# Editing a minibinder against a Fulvivirga STAS/SEC14 protein

The target was a STAS/SEC14 domain-containing protein from Fulvivirga, possibly just one domain of it. Its site combined a patch around F35, M37 and I75, a loop running from D105 to Y107, and helical residues including L109, M112 and E115. Acidic D72 and E76 also lined the surface.

Target sequence: MRKNKMQTEILYQLEESIIEYDPSVPCIIGRHIGFHMSNEFRQFLDKGLELMVEKMKEHGKVAWVANLHQSDVIIEEDNIWAAEDWTPRALKAGICHTAFVLHEDEYALANMNQEVYQDQIAKNQNEMIIGRFKDEESAKAWLREMLK

The 93-residue binder met this site mainly through two helices and their connecting loop.

Starting design: MRRVRLSQRELAKLLRQARDAAKELGIDREKLRQLVRELQRKISVEDPENLKLDSPPELYEEDGELVLRFRADGERVTFYLRPDGTVRVEIER

The predicted pose of the binder on its target:
Amino acid sequence: MRKNKMQTEILYQLEESIIEYDPSVPCIIGRHIGFHMSNEFRQFLDKGLELMVEKMKEHGKVAWVANLHQSDVIIEEDNIWAAEDWTPRALKAGICHTAFVLHEDEYALANMNQEVYQDQIAKNQNEMIIGRFKDEESAKAWLREMLK
Amino acid sequence: MRRVRLSQRELAKLLRQARDAAKELGIDREKLRQLVRELQRKISVEDPENLKLDSPPELYEEDGELVLRFRADGERVTFYLRPDGTVRVEIER
């Protein structure tokens, strides 16, 4: 009997934004599409964390992928919240790796927002290990190596 | 108090329009990043329906400063980003 190739699964949708699961890493992928108000953005990240906690129980490991390829602005206060509230909760749950897939446009507000998050993580001396990538497959390859 | 006020959705719109203008004009990316941060720090996010942008913003460079001018809540607001990354704000009725 031959097994089918595993594919990513959509686990959650908030308007156009999608949370997917890739068991081959394993990772939960937050695919940010467009703009979300702060309450929606924070809800999206909290759902991603909830799903990652579930996958930790199944695999003993999981990473977060923040895919910003189609993301719009993320308000700076929400990135600071992510660094100061969300990330410590993720670390406490054993989730230690985050890969960002950046927008291709150097002027993209999402990339500037990611820099705010990364600066706050460094300032807080958090143990979250962050990688930045131009494409999702490179992010996943890195995460597979890190999660060994 | 006399702080510039916008809804969150209108602040996001201002940031996008500033980015688009900066890209078209070839403004240094780091200057835009600093302006974007200062806009978010100096603008109070409040959610009444009448806190809207009245027109697309104007972006230009003058005397070594990056200048963003827009109208909000019936006032003309001008941000002057200095080379050291600090901002001064003018509000005119």

All structures and changes in binding described here were computed, not measured. Each step edited the best design so far and was compared with it. Edited residues always belong to the binder, and the partners they touch belong to the target.

## Around the target's Y107 and M112

Step 1 was A12I+R33F. A12, in helix 1, lay against F35, while R33, in helix 2, rested on M112 and formed a salt bridge with E115. Predicted affinity hardly moved. I12 added I75, and F33 spread across Y107, A108, L109 and M112, but the binder's L32 lost its contacts. New packing may merely have replaced what was given up.

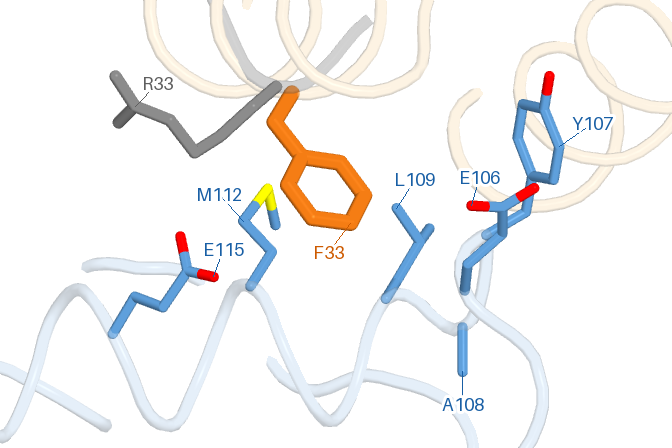
R33F beside the target's Y107, L109, M112 and E115, with the old side chain gray, the new one orange and target residues blue. Dashes in these pictures mark polar contacts in a single prediction; the text counts only contacts that most of the models share.

Step 2, R29E+R33L, replaced both arginines paired with E115. R29, in helix 2, also touched M112 and hydrogen-bonded to the E106 backbone. The modelled interaction stayed about as strong. L33 kept M112, and E29 lay against Y107 and the like-charged E106. Apparently the E115 salt bridges were dispensable.

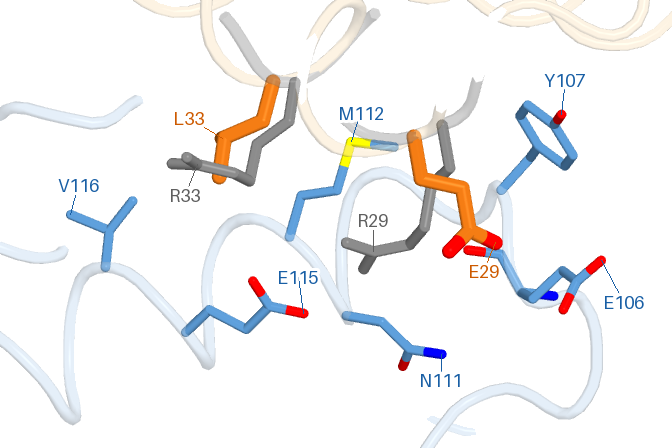
R29E+R33L with the target's E106, Y107, M112 and E115.

Step 3, A22E+R29E, paired the same change at 29 with one in helix 1, where A22 only grazed Y107. This design was expected to be a far weaker binder, and no reliable bound arrangement emerged. Since E29 had been tolerated in step 2, suspicion fell on E22, perhaps too large for its place.

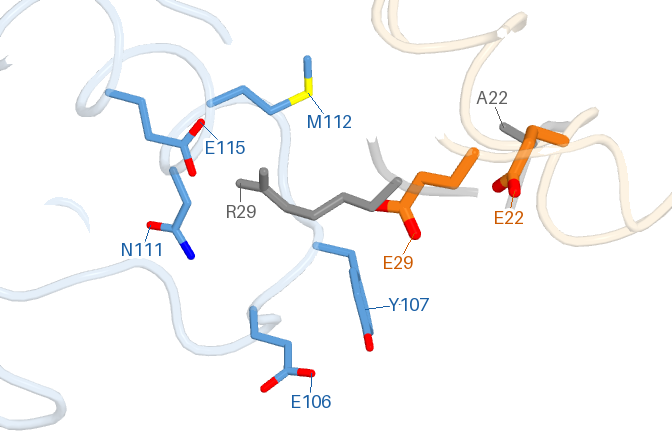
A22E+R29E with the target's E106, Y107 and M112.

In step 4, R33Q+V36A removed R33's charge opposite E115 and shortened V36, which touched L109 from helix 2. Predicted binding was essentially unchanged. Q33 kept M112 and hydrogen-bonded to its backbone and to E115, plausibly substituting for the salt bridge. A36 made no lasting contact, suggesting that the valine contributed little.

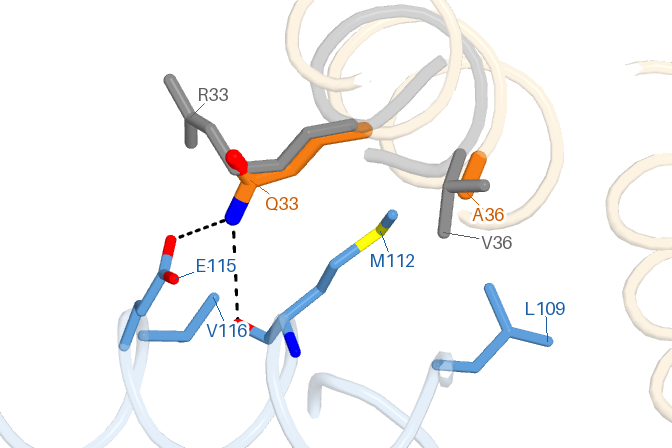
R33Q+V36A with the target's L109, M112 and E115.

Step 5, R19F+A22Y, put aromatics into helix 1, where R19 lay along Y107 and L109 and A22 skimmed Y107. Predicted affinity fell sharply. The complex could not be modelled with confidence, so crowding near Y107 was only a guess.

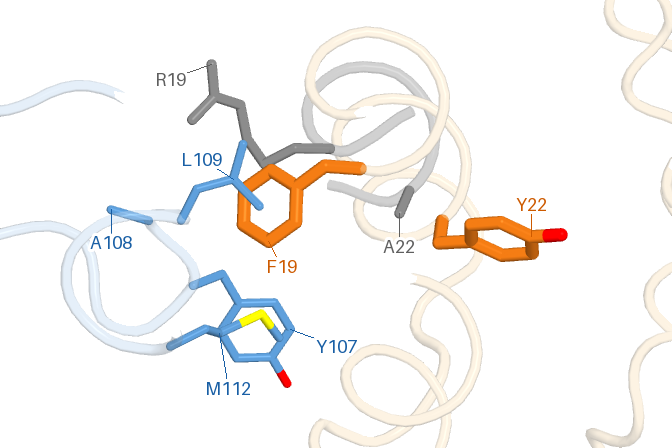
R19F+A22Y with the target's Y107, A108 and L109.

Step 6, A22Q+R33N, again changed the alanine beside Y107 and the arginine over M112 and E115. The result was a much poorer predicted binder. N33 retained M112, but Q22 found no stable partner, and the hydrogen bonds from the binder's I27 and R29 to the target's 106–107 backbone disappeared. Every enlargement of A22 had accompanied a large loss, hinting that a small residue lets this loop sit close, although none was tested alone. The starting design remained the best so far.

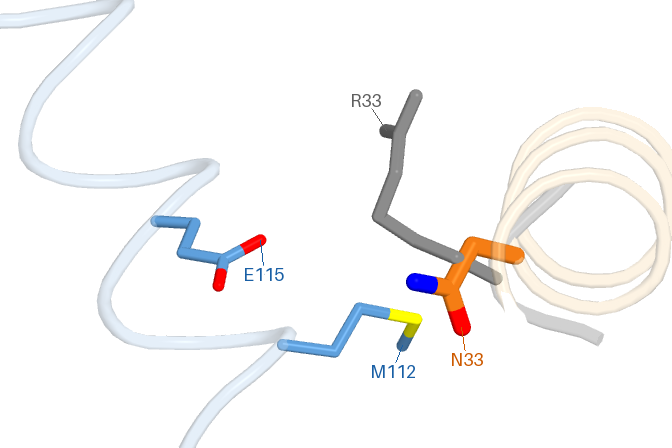
R33N with the target's M112 and E115.

## The target's I75, E76 and D72

Step 7 was Q40N+P57I. Q40, in helix 2, touched E76 and hydrogen-bonded to its backbone; P57, in a loop, had no consistent partner. The design was predicted to bind more tightly and became the best so far, carrying both edits forward. N40 kept the same interactions with a shorter side chain, and I57 stayed off the target. The binder's R9 gained F35 while V36 lost L109. These contacts did not clearly explain the gain or assign it to either edit.

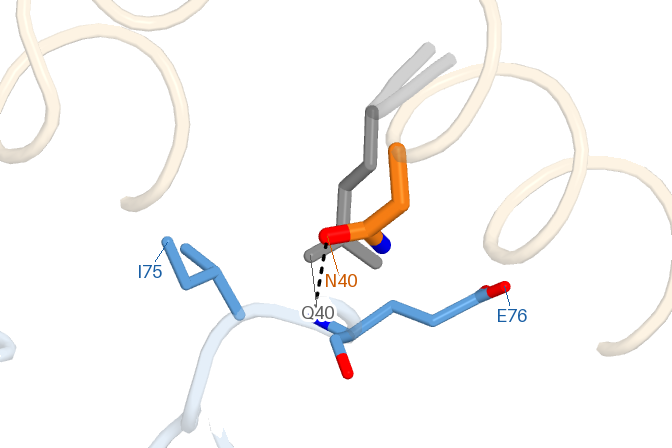
Q40N with the target's I75 and E76.

Step 8, L11E+R33V, changed a helix 1 leucine that brushed I75, along with the arginine on M112 and E115. The modelled interaction got much weaker. E11 still brushed I75 and V33 held M112, but the binder's R37 lost its E76 salt bridge. A carboxylate may have been unwelcome beside nonpolar I75, and β-branched valine may have strained helix 2.

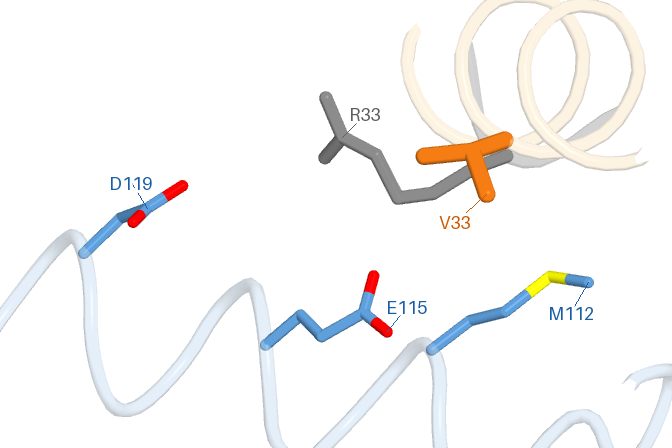
R33V with the target's M112, E115 and D119.

Step 9 tried Q8S+R16E in helix 1. Q8 touched F35, M37 and I75 and hydrogen-bonded to both the side chain and backbone of S38; R16 was salt-bridged to D72. Predicted affinity dropped steeply. S8 made only glancing contacts, and E16 touched L109 while placing negative charge near D72. Lost hydrogen bonds and repulsion probably both contributed.

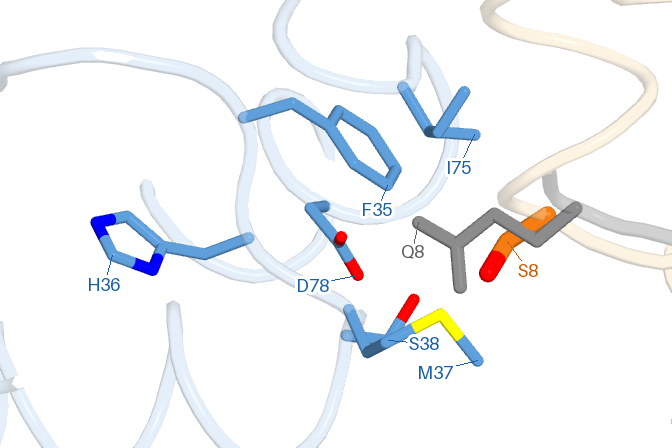
Q8S with the target's F35, M37, S38 and I75.

Step 10, R16Q+R19L, neutralized the arginine on D72 and the one on Y107 and L109. This was predicted to bind far more weakly. L19 covered Y107, A108 and L109, but Q16 only skimmed L109, and the binder's R37 and R41 lost their E76 salt bridges. Nonpolar contact apparently could not replace charge pairing on this acidic surface.

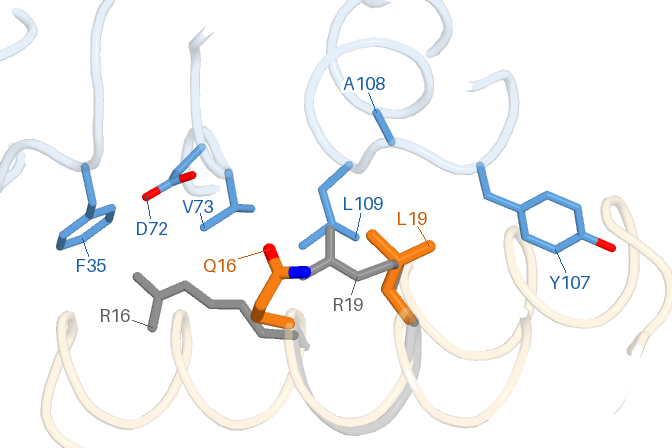
R16Q+R19L with the target's D72, Y107 and L109.

## The binder's connecting loop and helices

Step 11 was I27L+D28F, in the connecting loop. I27's backbone hydrogen-bonded to Y107, which D28 approached only lightly. A much weaker binder was predicted. Neither new residue held the target, the binder shifted, and its N40 lost the hydrogen bond to E76. Leucine offers the same backbone groups as isoleucine, so altered loop shape seemed a likely cause.

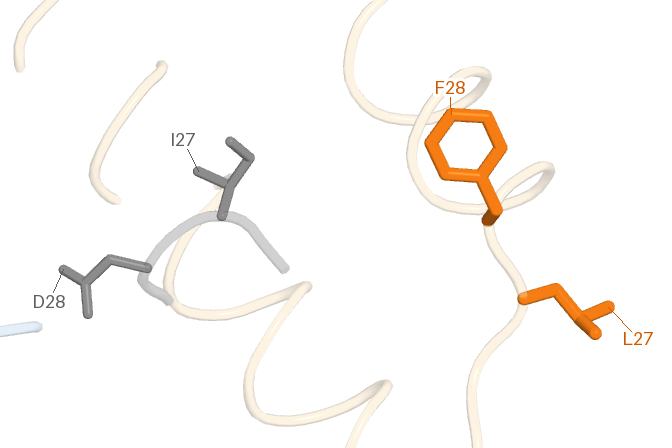
I27L+D28F, with the old binder laid onto the new pose and no target residue near enough to draw.

In step 12, R9M+L32K changed R9, which lay on F35 and M37 from helix 1, and L32, which met Y107 and M112 from helix 2. Predicted affinity fell a long way, leaving no trustworthy model of the complex. Burying lysine between two largely nonpolar side chains could have been costly, though R9M could not be excluded.

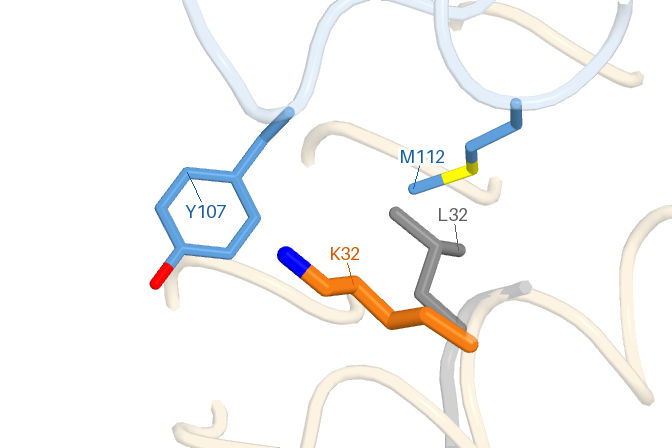
L32K with the target's Y107 and M112.

Step 13, R16F+N40H, replaced the partners of D72 and the E76 backbone. It gave a poorer predicted binder. F16 touched D72, V73 and L109 without a salt bridge, while H40 kept the hydrogen bond and added I75. The binder's R9 lost both its partners. All three replacements of R16 had accompanied losses, consistent with D72 favoring a positive neighbor.

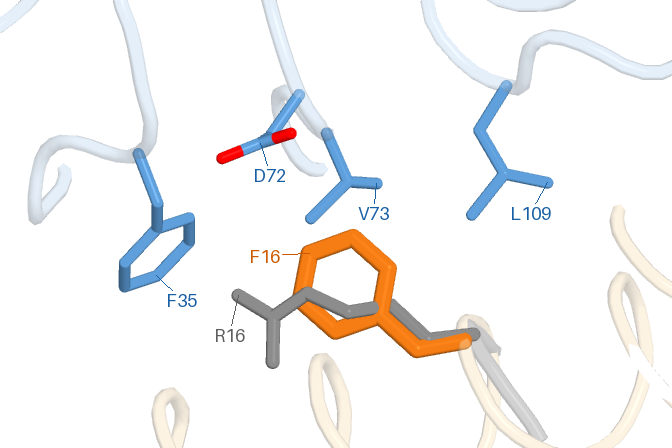
R16F with the target's D72, V73 and L109.

Step 14, R29V+R41F, removed R29's links to E106, M112 and E115 and, farther along helix 2, R41's salt bridge with E76. The modelled interaction weakened. V29 touched E106 and Y107, F41 had no regular partner, and the binder's R37 also let go of E76. Given the earlier tolerance of E29, losing both E76 salt bridges was a plausible cause.

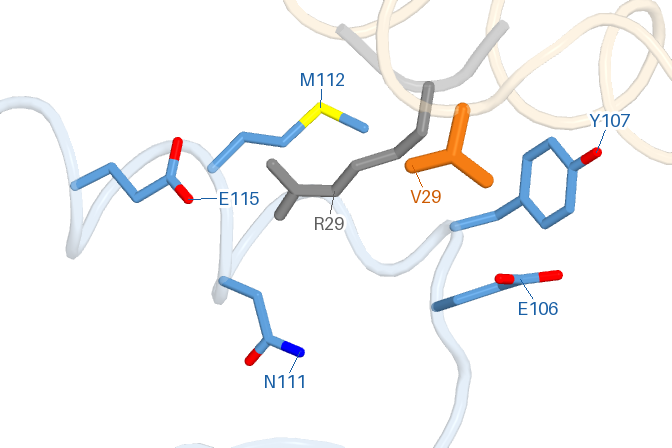
R29V with the target's E106, Y107, M112 and E115.

## Either side of the target's I75

Step 15 was L11F+P48D. L11 only just reached I75, and P48, in a loop, made no sustained contact. Predicted affinity rose, and both edits joined the best design so far. F11 now sat against I75, as did the binder's V45, while its L15 met L109 and its R41 released E76. Fuller burial of I75 was the likely benefit, although D48, still off the target, might have helped by changing its loop.

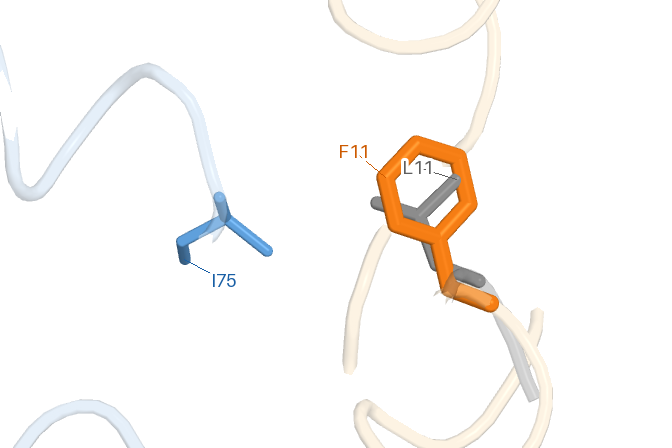
L11F with the target's I75.

Step 16, L32Y+N40L, changed the leucine on Y107 and M112 and the asparagine bonded to the E76 backbone. The design was expected to be a far weaker binder. Y32 hydrogen-bonded to the Y107 backbone but lost M112, and L40 only grazed I74, E76, N113 and V116. Unlike glutamine, asparagine or histidine, leucine has no side-chain hydrogen-bond donor, which may explain part of the loss.

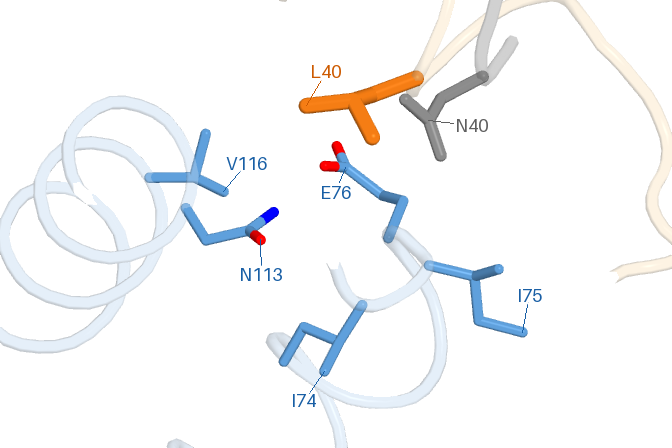
L32Y+N40L was this step's edit; shown is N40L with the target's I74, E76, N113 and V116.

## What the target wants

The best design overall came from step 15 and carried L11F+Q40N+P48D+P57I. It was predicted to bind far more tightly than the start, with a confidently modelled interface.

Final design: MRRVRLSQREFAKLLRQARDAAKELGIDREKLRQLVRELNRKISVEDDENLKLDSPIELYEEDGELVLRFRADGERVTFYLRPDGTVRVEIER

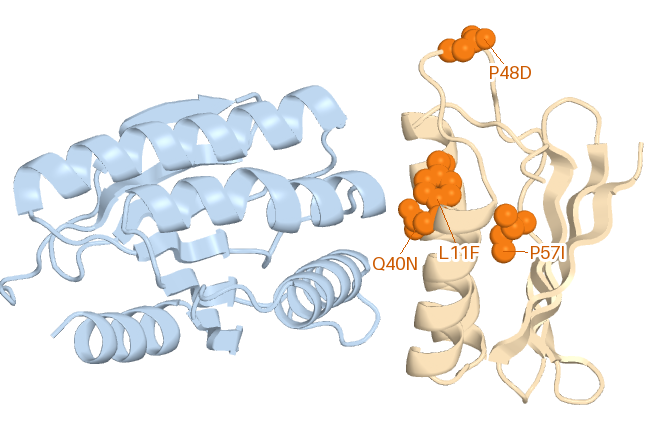
The final complex, with the target pale blue, the binder pale orange and side chains that differ from the start as orange spheres.

Because edits came in pairs, preferences at single positions remain inferences. On binder helix 1, the predictions favor Q8 hydrogen-bonded to the target's S38, a large nonpolar residue at 11 against I75, and R16 opposite D72. They also favor keeping R9 over F35 and M37, and R19 along Y107 and L109. Near the target's Y107, they favor a small residue at binder position 22, the original I27–D28 loop, and leucine at 32, which also reaches M112. At the target's E76, they favor a hydrogen-bond donor at binder position 40, with asparagine in the best design, and a salt bridge from the binder's R37.

Binder positions 29, 33 and 36 accepted some substitutions without predicted gain. The predictions argue against bulk at 22, acidic residues at 11 or 16, lysine or tyrosine at 32, and trading the polar contacts at 16 and 40 for nonpolar surface.